Designing a minibinder against the FMN reductase RutF

A methionine on a helix of the target, FMN reductase (NADH) RutF, offers a flexible, oily side chain amid polar and charged neighbours. A 78-residue minibinder is modelled over it. All structures and binding effects here are computed and, however believable, have not been measured.

Target sequence: MSAQSETMIEETPAQLLAHVSKEAFRGGMARLAGAVNIVTTDGASGRAGFTASAVCSVTDSPPTLLVCINRASSAAPAFLENDVLCVNTVGPDHQDLAMLFGGKTPMASRFEQADWAAGKTGAPVLDGAVVSFDCTVSQRTVVGTHEVIFAEVVGVVENDQASASAYWGRKFHELKN

Starting binder sequence: MLTEEERREFEELARALEEDAKKGGKSAKIILLIVEDVLNDGDFDDFEFDFDVSFFEGENRELMERFQRLLRKAKERR

Predicted structure:
Amino acid sequence: MSAQSETMIEETPAQLLAHVSKEAFRGGMARLAGAVNIVTTDGASGRAGFTASAVCSVTDSPPTLLVCINRASSAAPAFLENDVLCVNTVGPDHQDLAMLFGGKTPMASRFEQADWAAGKTGAPVLDGAVVSFDCTVSQRTVVGTHEVIFAEVVGVVENDQASASAYWGRKFHELKN
Amino acid sequence: MLTEEERREFEELARALEEDAKKGGKSAKIILLIVEDVLNDGDFDDFEFDFDVSFFEGENRELMERFQRLLRKAKERR
């Protein structure tokens, strides 16, 4: 006859677990389909823009979204100082513009490659975007290398002629109604 | 960093893009600016993607296909 003892296994509290590697994280995030956006601003620190997939609806009361920007980005100084931004969601016909806004090309040269109008906030609105969200910044929070910018939506411009895209597996995919 | 061969290939592409842009190719002008950024050792690591070249026509498609091939080749070496 054998006696069995219960061994109590102490688990590492979740907040003490090791982080995944950067490589594992980036690989996983490439599987999370999302829109591609050109996020723009204008104001006291001048006109800037950058390409982002890290845009999320937060709440509709009040209408609020967030965007994330690398603090080392050439666009960051303007986004950290200006109080407005526009999220311009793009489709496949703006793939080239989206790549341009993701690099190091000087801001004036980037903006010359498309048509922009000032939104209600003064932020640049891309002509022909799938949708544009014109926003005032409400809060900023630093997380590691990035700033999370919360912004309240004061205007929406939709383009029913534009095809939507999903960014998945590091490729643009056309979405049709 | 681009190799000497990769740099030559991107420089050849830049010349072809300049010619297409002179004919009024809007995408060629944009891609030329991107190629210039690559030639200046630009960093696209935070936002990497392949184009869907089926949305481009004629000379634009061919130039975008060349760009995509060259970029993939350079990335695979790393």
């Amino acid at each position: 006859m054998s006696a069995q003892s219960e061994t109590m296994i102490e688990e590492t509290p979740a907040q003490l677990l090791a982080h995944v590697s950067k490589e594992a994280f980036r690989g996983g995030m490439a599987r999370l389909a999302g829109a591609v956006n050109i996020v723009t601003t204008d104001g006291a620190s001048g006109r800037a823009g950058f390409t982002a997939s890290a845009v999320c609806s937060v709440t509709d009361s009040p209408p609020t979204l967030l965007v994330c920007i690398n603090r080392a980005s050439s666009a960051a100084p303007a986004f950290l100082e200006n109080d407005v931004l526009c999220v311009n969601t793009v489709g496949p016909d703006h793939q080239d513009l989206a790549m341009l806004f993701g690099g190091k090309t000087p801001m004036a040269s980037r903006f010359e490659q498309a048509d922009w109008a000032a939104g209600k906030t003064g932020a640049p609105v891309l002509d022909g975007a799938v949708v544009s969200f014109d926003c005032t910044v409400s809060q900023r929070t630093v997380v590691g290398t990035h700033e999370v910018i919360f912004a309240e939506v004061v205007g929406v411009v939709e383009n029913d002629q534009a095809s939507a895209s999903a960014y998945w597996g590091r490729k643009f995919h056309e979405l049709k109604n | 960093m681009l190799t000497e061969e990769e740099r030559r290939e991107f420089e050849e592409l830049a010349r072809a893009l300049e010619e297409d842009a002179k004919k009024g190719g809007k995408s060629a002008k944009i891609i030329l600016l991107i190629v210039e950024d690559v030639l200046n050792d630009g960093d696209f690591d935070d936002f990497e993607f392949d184009f869907d070249v089926s949305f481009f026509e004629g000379e634009n498609r061919e130039l975008m296909e060349r760009f995509q091939r060259l970029l993939r080749k350079a990335k695979e070496r790393r």

That methionine is the target's Met99. At the start, the binder's second helix lays Ile30, Leu33 and Ile34 against the adjacent target residue, Leu100. A long binder loop brings Phe49 and Phe51 to Met99 and runs past target Arg170, while Phe67 reaches in from the binder's third helix. This design is the current lead until a variant improves on it.

True or false: relative to the current lead, D46T with D52E is predicted to favor binding? False; the pair is predicted to disfavor it strongly. In the binder loop, Asp46 hydrogen-bonds to target Asn70, whereas Thr46 rests against target Lys104. Position 52 trades its backbone hydrogen bond with target Gln95 for one with Arg170. The binder shifts, and its Phe49 leaves target Ala98 and Met99. Neither edit can be blamed alone, and both are dropped.

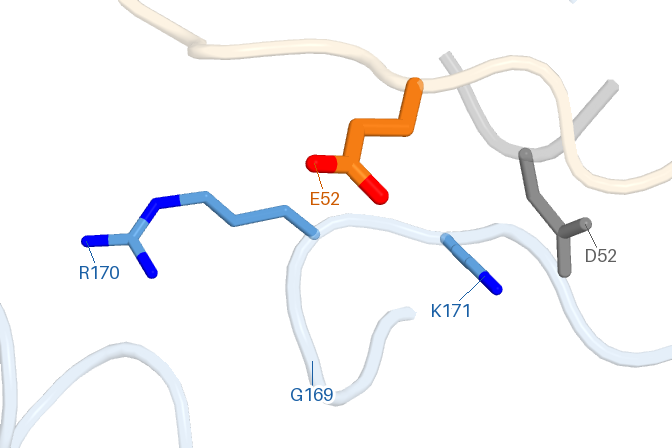
D52E near target Gly169, Arg170 and Lys171, with the old binder laid onto the new pose, the old side chain gray, the new one orange and target residues blue. These views use one predicted model apiece and draw its polar contacts as dashes; some don't hold up in repeat predictions, and the text doesn't count them.

Should D52N go into the affinity-maturation round? No; it is predicted to undermine binding. The binder's Asn52, a neutral counterpart of aspartate, keeps the backbone hydrogen bond to target Gln95 and adds a bond to the backbone of target Phe172. These contacts do not explain the loss.

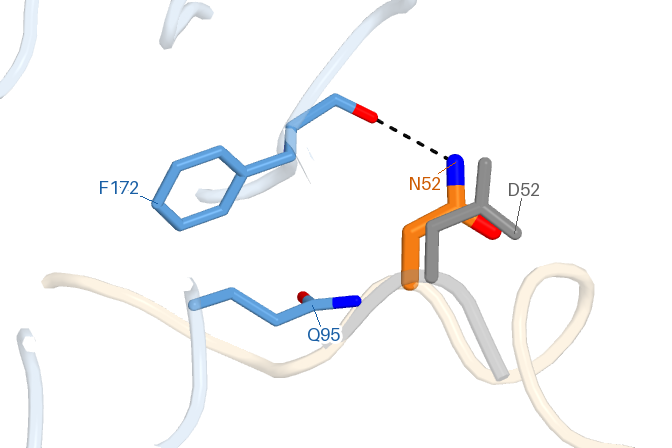
D52N beside target Gln95 and Phe172.

The S27H and F47Y variant is a better predicted binder than the current lead: agree or disagree? Agree; it is modelled to bind better, and both edits carry forward. On the second helix, Ser27 hydrogen-bonds to target Asp96, while the larger His27 bonds to and lies against both Asp93 and Asp96. In the loop, Phe47 touches target Val36 and Thr51, whereas Tyr47 settles on target Met99 and Gly103. Binder Glu48 loses a backbone bond to target Tyr167. Bridging the acidic pair, covering the methionine, or both may supply the gain.

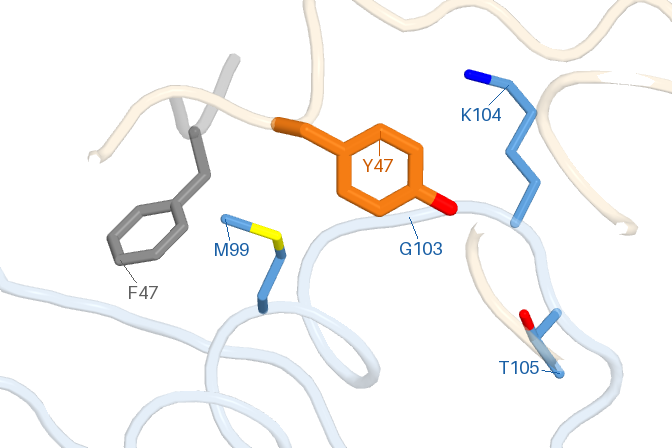
F47Y near target Met99, Gly103, Lys104 and Thr105, with the old binder laid onto the new pose.

Would one anticipate the I34Y and E48D variant to bind less well than the current lead? Yes, much weaker binding is predicted. Binder Ile34 touches target Met99 and Leu100, but the bulkier tyrosine keeps only Met99. Binder Asp48 gains a backbone bond to target Tyr167, which Glu48 only grazes. Elsewhere, binder Tyr47 leaves target Met99 and Gly103, and binder Asp46 loses its salt bridge to target Lys104. The new ring may crowd the loop, though the edits are not tested separately.

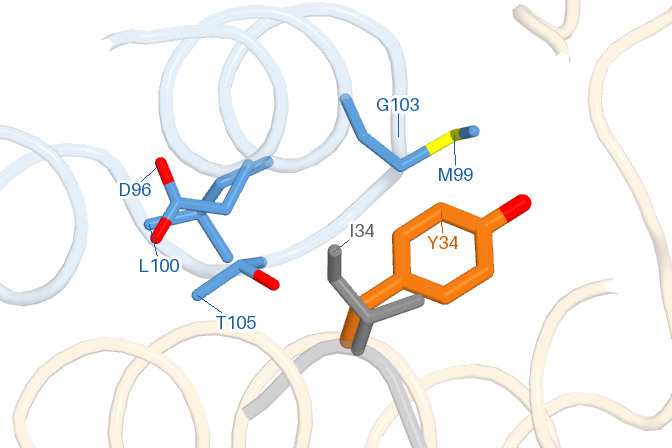
I34Y among target Asp96, Met99, Leu100, Gly103 and Thr105.

True or false: H27D with D37W is expected to bind better than the current lead? False; binding is expected to be far worse. The edits remove the histidine bridging target Asp93 and Asp96 and the aspartate that hydrogen-bonds to the backbone of target Lys104. The variant cannot be placed reliably on the target, so its contacts are unknown. Repulsion between binder Asp27 and the acidic pair is plausible, as is a poor fit for the large tryptophan.

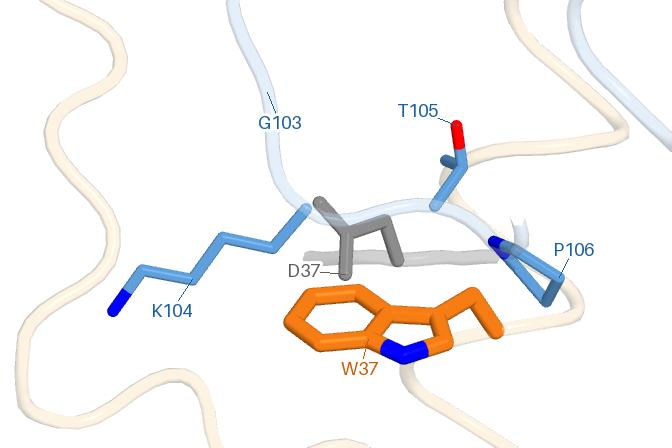
D37W with target Gly103, Lys104, Thr105 and Pro106.

Does K29R belong in the affinity-maturation round? It is optional; predicted binding seems unaffected. Lysine and arginine at this second-helix position both merely brush target Gln113, so exchanging one positive side chain for another probably changes little. The current lead keeps Lys29.

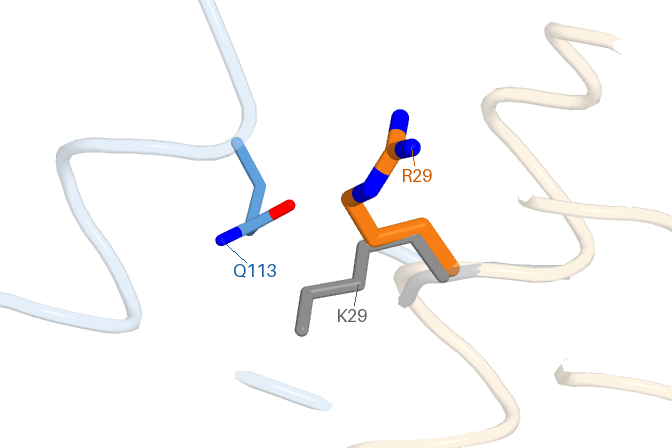
K29R near target Gln113.

The K26F variant is predicted to outperform the current lead: agree or disagree? Disagree; it is modelled to bind worse. Lys26, on the binder's second helix, has no consistent target partner at this stage. Phe26 reaches target Gln113, but binder Ile30 loses touch with target Leu97. The ring may make its contact at the expense of more useful packing nearby.

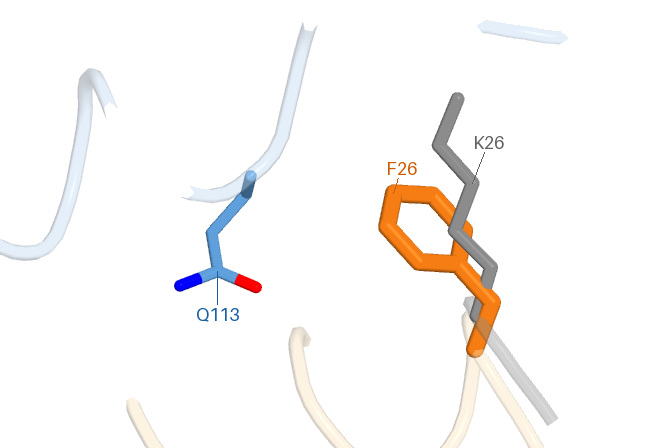
K26F near target Gln113.

Would one expect weaker binding from I34L with F51A than from the current lead? Yes, weaker binding is expected. Binder Leu34 touches target Met99 and Leu100, as isoleucine does. In the loop, Phe51 lies against target Gln95, Asp96 and Met99, a surface that alanine hardly reaches. Binder Phe56 picks up target Asp96, but binder Phe67 leaves Met99 and the Asp46 salt bridge to target Lys104 disappears. An underfilled space at position 51 is a likely cause, although I34L may contribute.

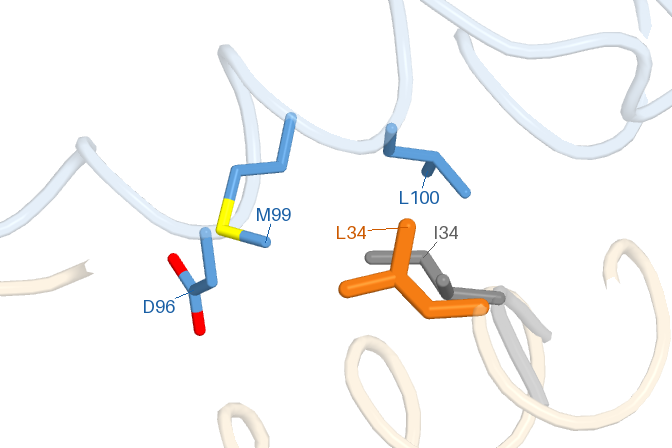
I34L with target Asp96, Met99 and Leu100.

True or false: relative to the current lead, F51E is computed to favor binding? False; it is computed to disfavor it. Glu51 makes no lasting contact in place of the ring's packing on target Gln95, Asp96 and Met99. The binder moves, losing the backbone bonds from its Asp50 to target Arg170 and from its Asp52 to target Gln95. A carboxylate probably suits neither the oily methionine nor the negative Asp96.

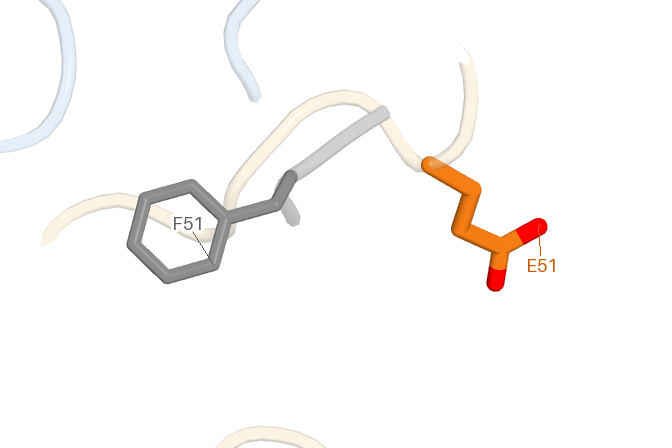
F51E, with the old binder laid onto the new pose.

Should D50E and D52W go into the affinity-maturation round? No; together they are predicted to undermine binding severely. Binder Asp50 pairs backbone to backbone with target Arg170 and touches Lys171, whereas Glu50 forms a salt bridge with Arg170. Binder Trp52 gives up target Gln95 to lie against Met99 and bond to its backbone. The binder repositions, its Asp37 moving from target Lys104 to Thr105. The new contacts apparently cannot replace the loop's original backbone anchoring.

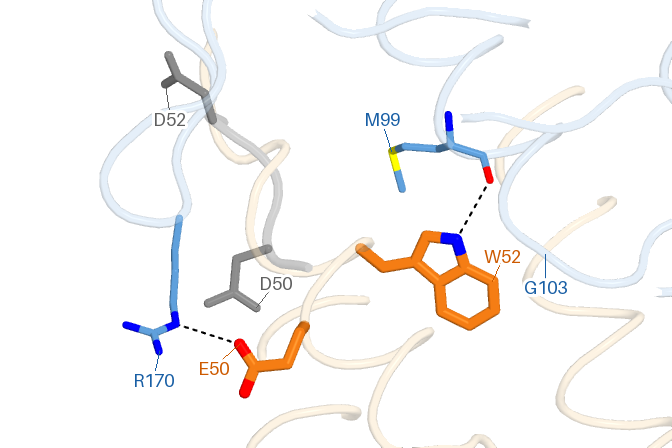
D50E and D52W with target Met99, Gly103 and Arg170, the old binder laid onto the new pose.

The F51L variant is a better predicted binder than the current lead: agree or disagree? Agree; it is computed to bind better and becomes the current lead. Binder Leu51 touches target Gln95, Asp96 and Met99 just as phenylalanine does, so the contacts alone do not explain the gain. Taken with the alanine and glutamate variants, it suggests that this spot needs a substantial hydrophobic group, and that a branched chain fits more comfortably than a flat ring.

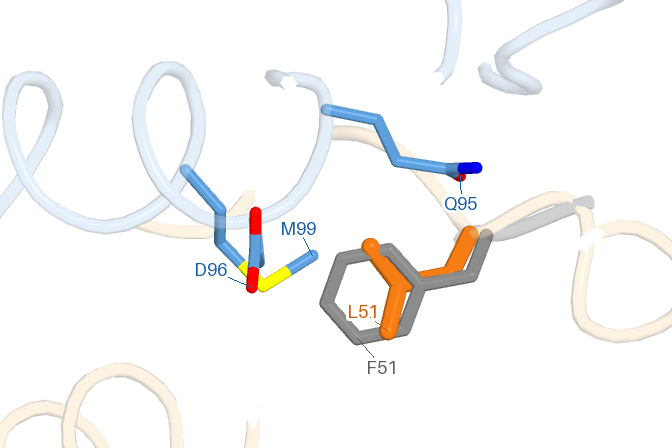
F51L with target Gln95, Asp96 and Met99.

Would one anticipate the F49L and D52L variant to bind less well than the current lead? Yes, far weaker binding is predicted. Binder Phe49 nestles among target Ala98, Met99, Tyr167, Arg170 and Phe172, while Leu49 finds no stable partner. Binder Leu52 removes a negative charge near target Glu174, but abandons the backbone bond to Gln95 and moves onto Met99. The pose changes, and binder Asp46 loses target Gly103 and Lys104. Either edit could be unseating the loop.

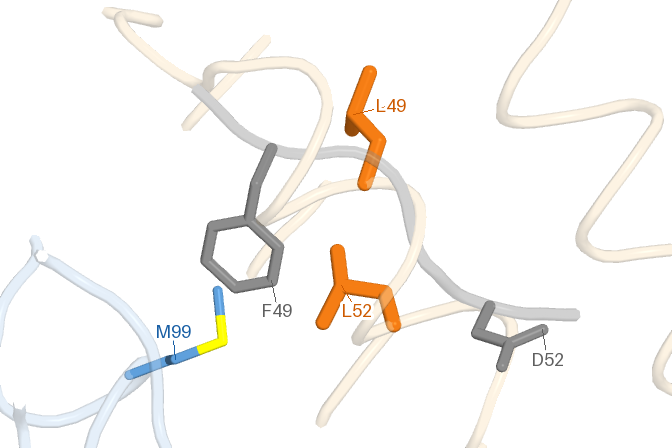
F49L and D52L with target Met99, the old binder laid onto the new pose.

True or false: Y47W is predicted to improve on the current lead's binding? False; it is predicted to weaken it. Binder Tyr47 rests on target Met99 and Gly103, but tryptophan only skims Gly102 and Gly103. Next door, binder Asp46 loses Gly103 and its salt bridge to target Lys104, although binder Asp52 gains contact with target Phe172. The double ring may be too large for the tyrosine's place.

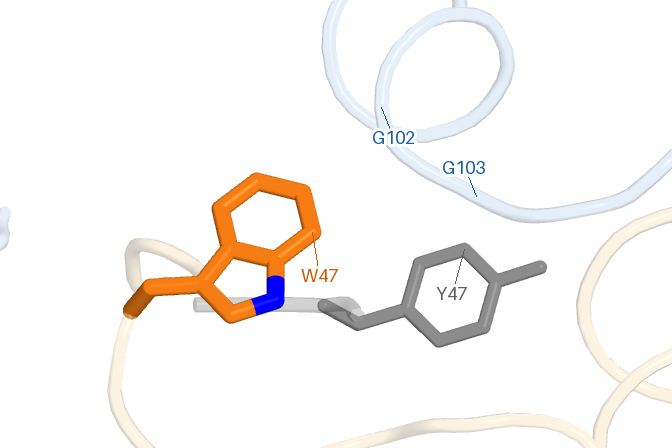
Y47W near target Gly102 and Gly103, with the old binder laid onto the new pose.

Do F49H and F56Y belong in the affinity-maturation round? Yes; they are predicted to boost binding, and both carry forward. Binder His49 keeps the phenylalanine's contacts with target Tyr167, Arg170 and Phe172 while releasing Ala98 and Met99. Further along the loop, Tyr56 touches target Gln95 as Phe56 does. Binder Glu48 gains a salt bridge to target Arg170 and binder Asp52 meets Phe172, while binder Leu51 leaves target Asp96. A smaller polar ring may suit this aromatic and charged patch, but the credit belongs to the pair.

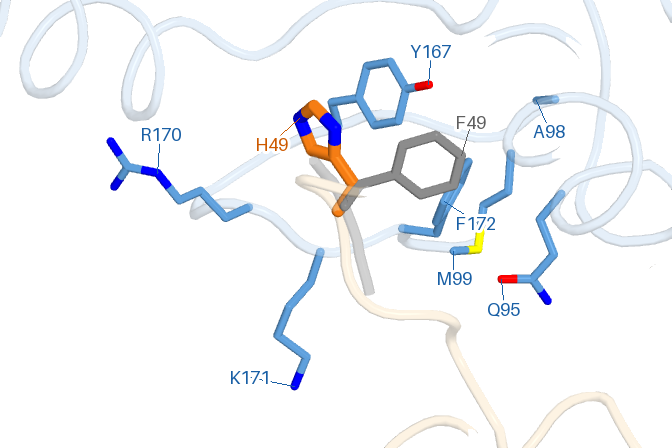
F49H among target Ala98, Met99, Tyr167, Arg170 and Phe172.

Made in this changed loop, D52N gives a better predicted binder than the current lead: agree or disagree? Disagree; it is again modelled to bind worse. Binder Asn52 keeps the aspartate's contacts with target Gln95 and Phe172 and adds a hydrogen bond to the Phe172 backbone, while binder His27 loses its packing against target Asp93. The cause remains unclear, but an extra hydrogen bond evidently need not improve a prediction.

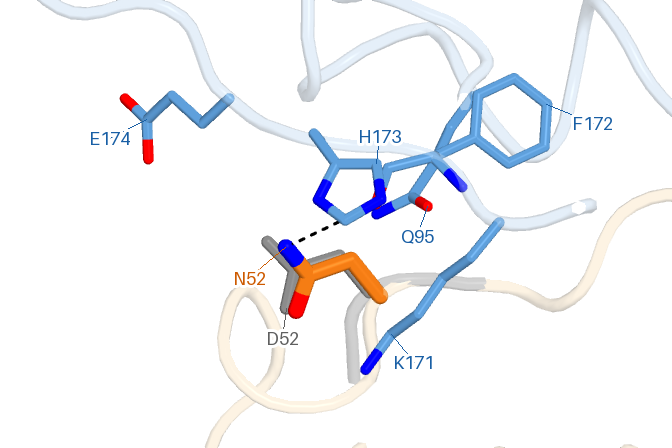
D52N with target Gln95, Lys171, Phe172, His173 and Glu174.

The best design overall carries S27H, F47Y, F49H, F51L and F56Y. It is predicted to bind far better than the start, and its interface is modelled with confidence.

Final binder sequence: MLTEEERREFEELARALEEDAKKGGKHAKIILLIVEDVLNDGDFDDYEHDLDVSFYEGENRELMERFQRLLRKAKERR

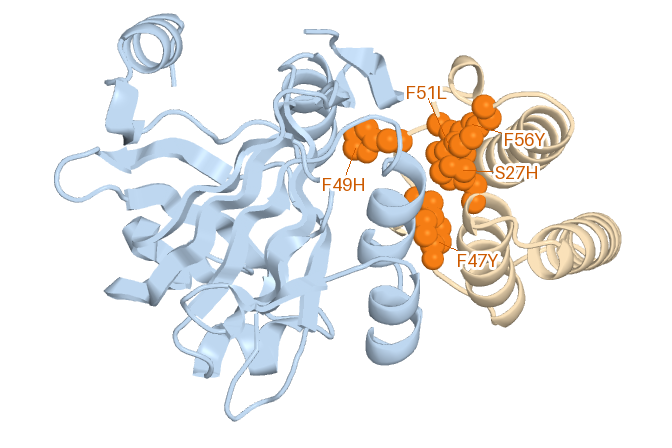
The final complex, with the target pale blue, the binder pale orange and side chains that differ from the start as orange spheres.

The predictions favor a binder that covers target Met99 and Leu100 with well-sized hydrophobic groups: Ile30, Leu33 and Ile34 on the second helix, Tyr47 and Leu51 in the loop, and Phe67 on the third helix. Single edits support leucine over phenylalanine at binder position 51 and tyrosine over tryptophan at 47.

Around that core, the favored binder places His27 across target Asp93 and Asp96, Asp37 and Asp46 at target Lys104, a ring at 49 against target Tyr167 and Phe172, and Tyr56 on target Gln95, though these preferences rest on paired edits. Binder Asp50 and Asp52 hold the loop through backbone hydrogen bonds, and binder Lys26 ends in a salt bridge with target Asp93. The predictions argue against phenylalanine at 26, glutamate at 51 and, less certainly, alanine at 51, an acid at 27 or bulky rings at 34 and 37. They consistently favor keeping Asp52, since every variant that replaces it fares worse.